User: The target is a metallopeptidase family protein from Urinicoccus, possibly a single domain of it: MFTIEEVQELLDEAALRLPQGIFDGLTGGVILSEEEVYHPEDLNHDLLIMGQYQVDSFGSRIVIYYGSLMKVYGNESRGFLYQEVEKLLHHELRHHIERLAGVNDLAEEDAVFLEGYRKGHHE

The starting design is a 93-residue minibinder: DEFEAILRRLREALERLLAEANADDDDDDVVEAEIVPAGNDDDDVVLRLTFFVRRKGDPSGIKRYFFFFRFRQSELEEFAAALLALLREIVER

The predicted pose of the binder on its target:
């Protein structure tokens, strides 16, 4: 049983241990929300979403769901919860890093498309 | 110094947003926002924000959002604009 403030402290601690560069481009930061969120394909109220990486016209952000964390880990020790929060944060940050790499990959795909287009016109 | 001036501008912009949100009697109460600087490295800014929203007609209470932001000092103005836009969206839902 942990308050949302206690979970925020764990999340802050985990985030502060990471190099600054991992947060580059994460304009909405890391948000701890009170919600308990279920996966859309949940059938038995046991397929929970604990975190999400979100991108829209307002930027990119990570959302961590306190209600979901408490549903799954609320009876665990503080140390165990910290480890799971850290893993979750790292998992969502990996999506962010992969998106940044995907932006580079998309630029490469555009270059390949343009080259194929140019070659087709010479034929 | 430049860091403190930029931080003060962000606080002023946040205060204006809070004043606008709190002037609306119908839908939203924004109770508190706190910015806590956490670094002494000029290029490593950490800010924490707690944002409270109460909706008219929701007697179950206040929705709480806890933000952790980490960015380079040179990015502060871009960050501030994005943050204020996101907070305004949350208020207007």

Where do they meet?

Reply: The binder's third strand pairs with the target's strand at Val30 and Leu32, and its side chains reach the helical stretch from Ile4 to Phe23. The binder's second helix lies against target Thr27, Phe58 and Arg61. The structures are models, so every effect on binding is a prediction, not a measurement. Each variant is compared with the template, the best design so far.

User: Binder Phe68 contacts target Asp12, Ala15, Leu16 and Phe23, and pairs its backbone with Val30. What does F68I do?

Reply: It underperforms badly in silico, with no reliable binding pose. The smaller isoleucine probably leaves this mostly hydrophobic patch underfilled.

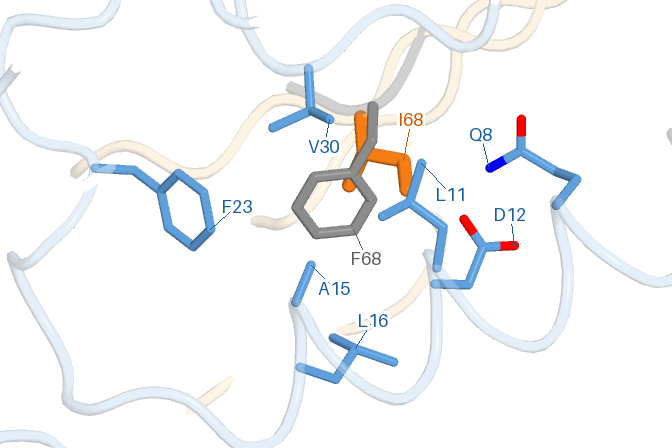
F68I near target Asp12, Ala15, Leu16 and Phe23, with the old side chain gray, the new one orange and target residues blue. Each close-up shows one of several predicted models, with close polar atoms joined by dashes; the discussion ignores those that don't recur across predictions.

User: Lys63 grazes target Glu34. How about K63R?

Reply: This variant outperforms in silico and becomes the template. Arginine also only grazes Glu34, so the contacts don't explain the gain.

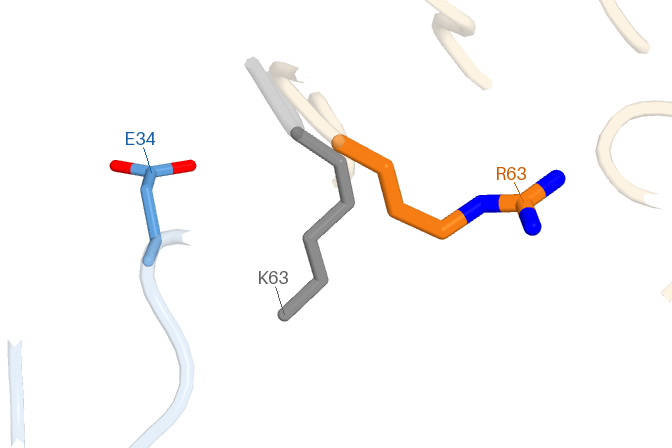
K63R beside target Glu34.

User: R64L/F68L changes that same phenylalanine, plus an arginine salt-bridged to target Glu34. What happens?

Reply: The pair underperforms heavily in silico, leaving the pose uncertain. Lost charge pairing, lost aromatic bulk or both could be responsible.

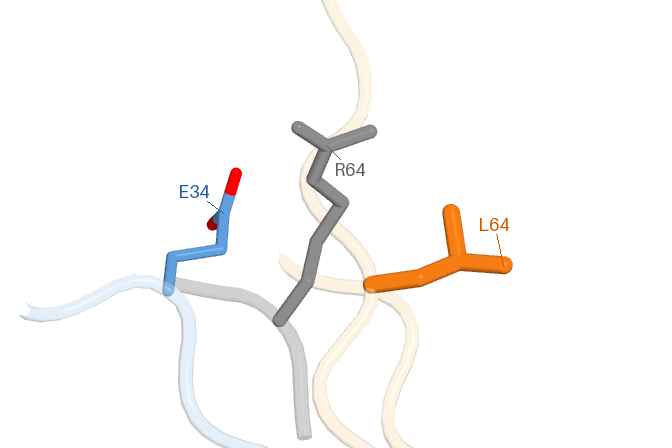
R64L near target Glu34, with the variant overlaid on the earlier design's pose.

User: Arg70 hydrogen-bonds to the target backbone at Ala15 and Leu18 and lies against Gln20 and Phe23. And R70F?

Reply: In silico it underperforms by a wide margin, and no dependable pose emerges. A ring cannot make those hydrogen bonds, and it may crowd the binder's neighboring Phe68.

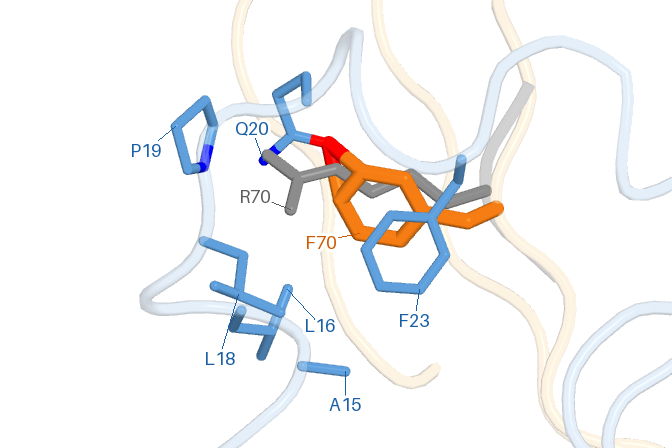
R70F among target Ala15, Leu18, Gln20 and Phe23.

User: What about L47A/F67V? Leu47 has no steady target contact, while Phe67 rests on target Ile31.

Reply: It underperforms severely in silico, without a convincing pose. Shrinking both hydrophobic residues may weaken the binder's fold, though their effects aren't separated here.

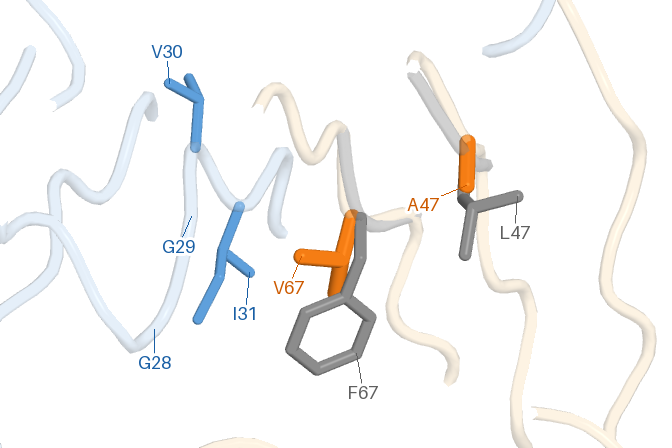
F67V and L47A, with target Gly28 through Ile31.

User: In the second helix, Ala82 touches target Thr27, Glu89 touches Phe58, and Glu92 has no steady partner. How does A82S/E89F/E92D fare?

Reply: It outperforms in silico, and all three mutations carry forward. Phe89 meets target Phe58 and Arg61, Asp92 brushes Phe58, and Ser82 loses steady contact. A ring plausibly suits those aromatic and cationic neighbors, but no mutation is isolated.

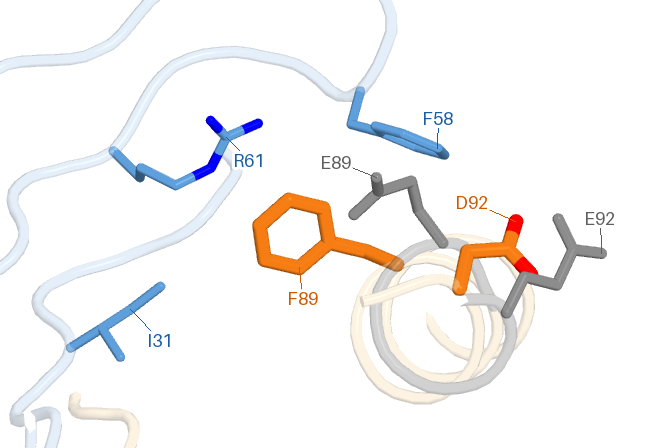
E89F and E92D near target Ile31, Phe58 and Arg61.

User: Arg70 now also bonds to the backbone of target Leu16, and Ala80 has no steady contact. What comes of R70F/A80V?

Reply: The variant underperforms sharply in silico and has no trustworthy pose. It resembles R70F alone, so A80V offers no evident rescue.

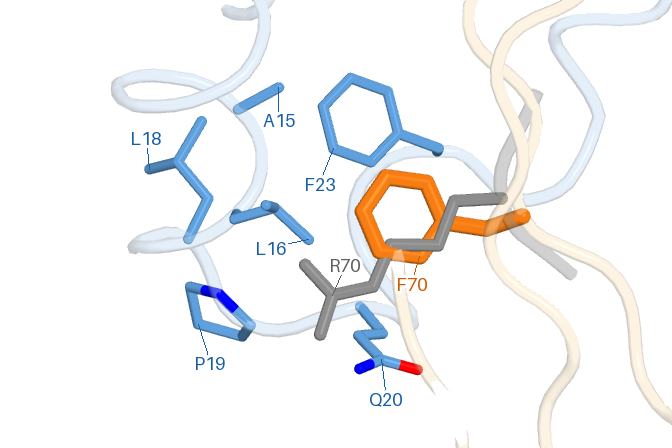
R70F near target Ala15, Leu16, Leu18 and Phe23.

User: Ala38, on the first strand, makes no consistent target contact. What does A38L change?

Reply: It outperforms in silico, giving a new template. Leucine reaches target Asp12, likely extending coverage of the helix. Binder Arg48 gains contact with Gln8, while Arg70 loses its bond to Ala15.

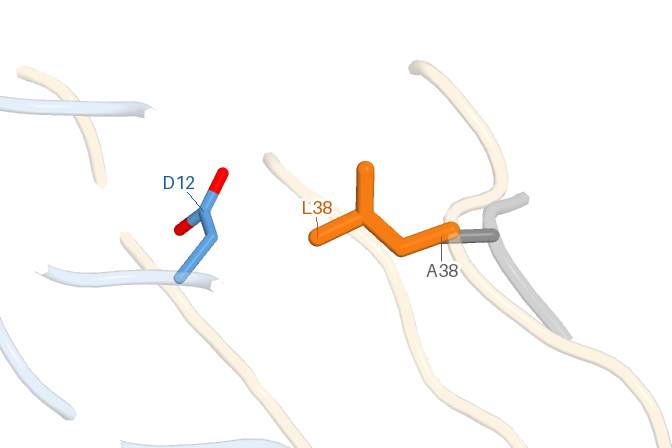
A38L beside target Asp12.

User: And R64Y/F68L/R72H? Arg64 forms salt bridges with target Glu5 and Glu34, Phe68 covers the patch around Ala15, and Arg72 pairs with Asp24.

Reply: Together they underperform drastically in silico, with no credible pose. Charge pairing and hydrophobic filling probably both suffer, so the blame can't be assigned.

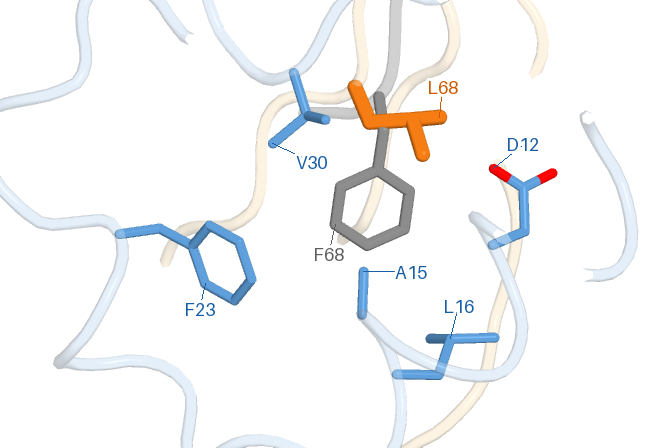
F68L near target Asp12, Ala15, Leu16 and Phe23, with the variant superimposed on the earlier design's pose.

User: In this template, Arg70 bonds to the backbone of target Leu16 and Leu18. What does R70F do here?

Reply: Again it underperforms greatly in silico, and the pose is unresolved. The same lost bonds or crowding beside binder Phe68 may apply.

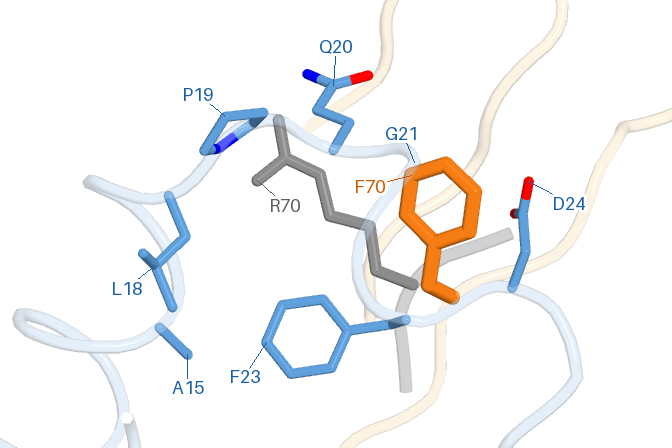
R70F near target Leu18, Gln20 and Phe23.

User: Arg63 still just skims target Glu34. What about reverting it with R63K?

Reply: The two are about level in silico, so arginine stays. Lysine skims Glu34 too, and the earlier advantage of arginine looks context-dependent or fragile.

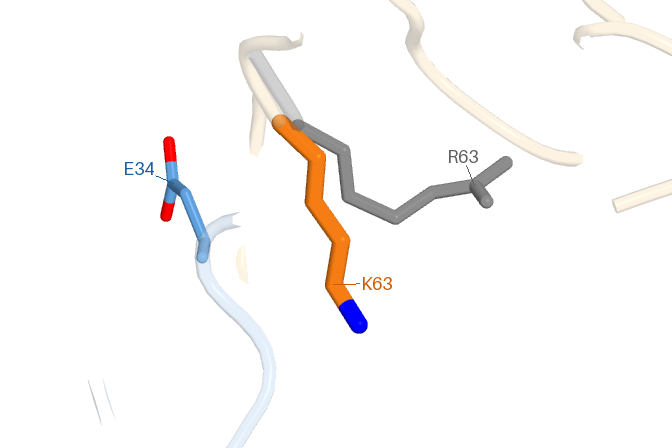
R63K beside target Glu34.

User: Phe67 sits on target Ile31, and Leu86 on Gly28. How does F67V/L86T do?

Reply: This pair outperforms in silico and joins the template. Val67 keeps the Ile31 contact, Thr86 lightly touches target Thr27, Gly28 and Ile31, and binder Ser82 regains Thr27. Smaller side chains may let the helix settle closer. Valine is tolerated here, which casts suspicion on L47A in the earlier pairing, although the background has changed too.

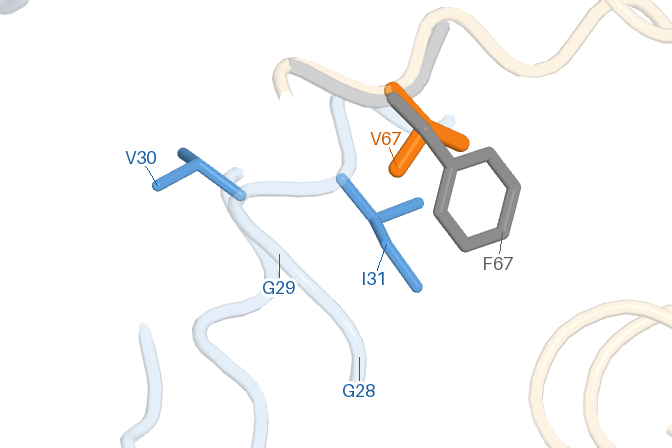
F67V near target Gly29, Val30 and Ile31.

User: What of R64Y/R88Y? Arg64 bridges target Glu5 and Glu34, and Arg88 leans on Phe58.

Reply: It underperforms in silico. Tyr64 only brushes target Ile4 and Leu32 through Glu34, while neither Tyr88 nor binder Phe89 holds Phe58. The lost salt bridges are a likely cost, but either mutation could contribute.

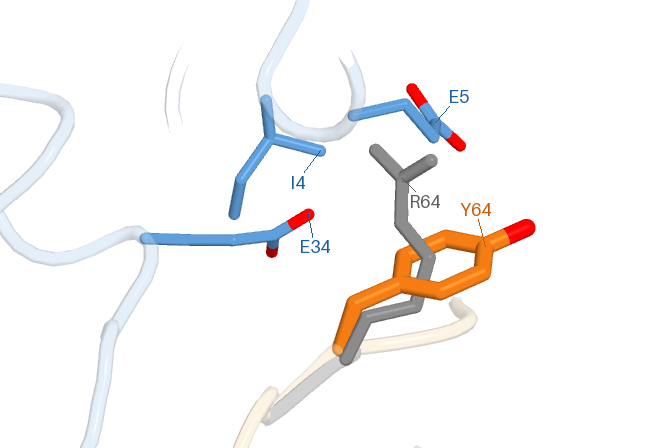
R64Y near target Ile4, Glu5 and Glu34.

User: Ala85 also touches target Phe58. What happens with A85Q?

Reply: Performance in silico is essentially unchanged, and alanine stays. Glutamine keeps that contact, and its extra length seems to add little.

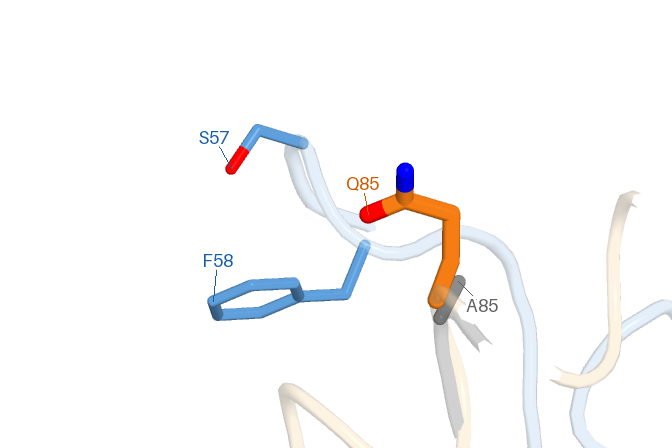
A85Q beside target Ser57 and Phe58.

User: And R88Q, at the arginine lying on target Phe58?

Reply: It roughly ties the template in silico and isn't kept. Glutamine still touches the ring, suggesting that the charge is dispensable.

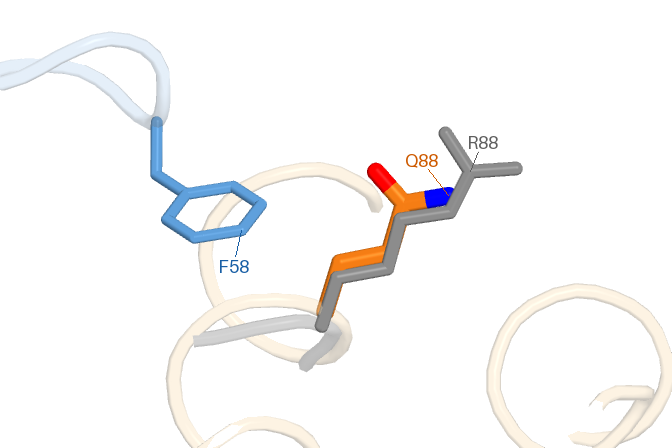
R88Q beside target Phe58.

User: Ser82 contacts target Thr27. What does S82T give?

Reply: There is no clear difference in silico, so serine remains. Threonine makes only faint contact with Thr27, and its added methyl brings no apparent benefit.

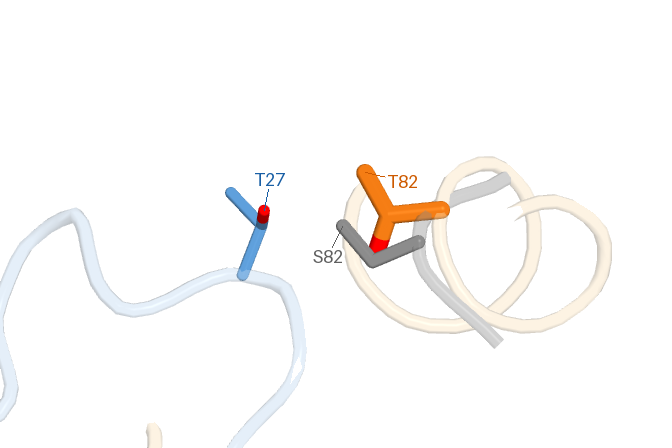
S82T beside target Thr27.

User: How about F68I/R70F? Phe68 covers target Asp12, Ala15, Leu16 and Phe23, while Arg70 touches Gln20 and Phe23 and bonds to the Leu18 backbone.

Reply: The combination outperforms in silico and becomes the template, although each mutation alone did far worse in earlier backgrounds. Ile68 meets target Leu11 and Asp12 and keeps its backbone pairing with Val30. Phe70 takes over Ala15 and Phe23 and also touches Gln20 and Val30. Hydrogen bonding to Gln20 shifts from binder Asp43 and Asp44 to the Val45 backbone.

The patch seems to need one ring, with isoleucine making the room that Phe70 fills. That would explain why having neither ring, or both, fared poorly.

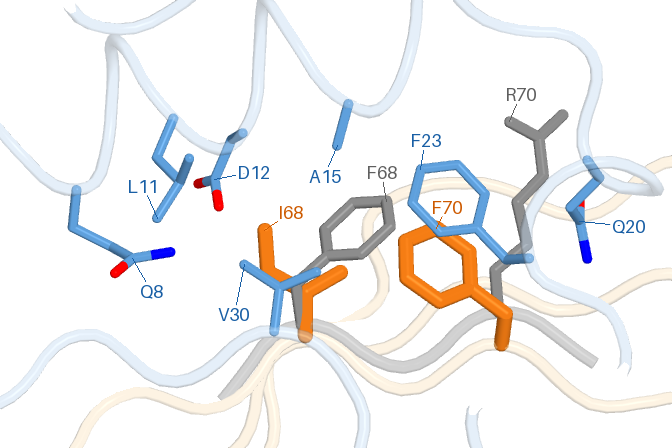
F68I and R70F among target Leu11, Asp12, Ala15, Gln20, Phe23 and Val30.

User: Arg48 touches target Gln8 and forms a salt bridge with Asp12, and Arg64 still pairs with Glu5 and Glu34. What about R48K/R64Y?

Reply: It underperforms substantially in silico. Lys48 keeps the salt bridge and the Gln8 contact but no longer lies snugly against Asp12. Tyr64 merely grazes target Leu32, Ser33 and Glu34. Losing the glutamate pairings again looks costly, though R48K may share the blame.

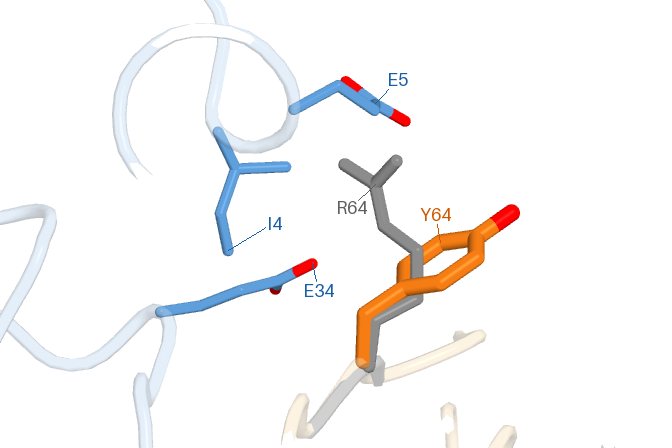
R64Y near target Ile4, Glu5 and Glu34.

User: Which design comes out best?

Reply: The one carrying A38L/K63R/F67V/F68I/R70F/A82S/L86T/E89F/E92D far outperforms the start in silico and has a confidently predicted interface.

Its sequence is: DEFEAILRRLREALERLLAEANADDDDDDVVEAEIVPLGNDDDDVVLRLTFFVRRKGDPSGIRRYFVIFFFRQSELEEFAASLLATLRFIVDR

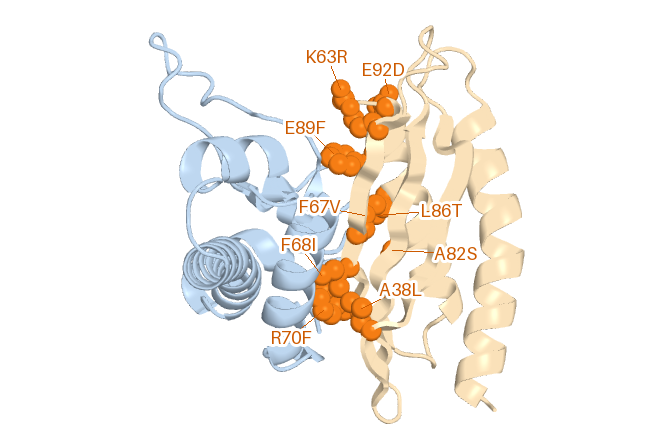
The final complex, with the target pale blue, the binder pale orange and side chains that differ from the start as orange spheres.

User: So what does this target want from a binder?

Reply: The predictions favor a strand that pairs through binder positions 66 and 68 with target Leu32 and Val30, with Phe66 against Ile4 and Gln8. They favor a single aromatic ring on target Ala15 and Phe23, best supplied by Phe70 alongside Ile68. Valine suffices at 67 to cover target Ile31, and Leu38 extends the contact over target Asp12 and Leu16.

Positive residues suit the acidic surroundings: binder Arg48 for Asp12, Arg64 for Glu5 and Glu34, and Arg72 for Asp24. In the final model, Arg63 also pairs with target Glu35. On the binder's helix, the favored design sets Phe89 against target Ile31, Phe58 and Arg61, with small residues at 82 and 86, while 85 and 88 tolerate glutamine.

The models argue against shrinking Phe68 without a ring at 70, or adding that ring while Phe68 remains. They also suggest caution about shrinking Leu47 or removing the charge at 64, although those mutations appear only in combination with others.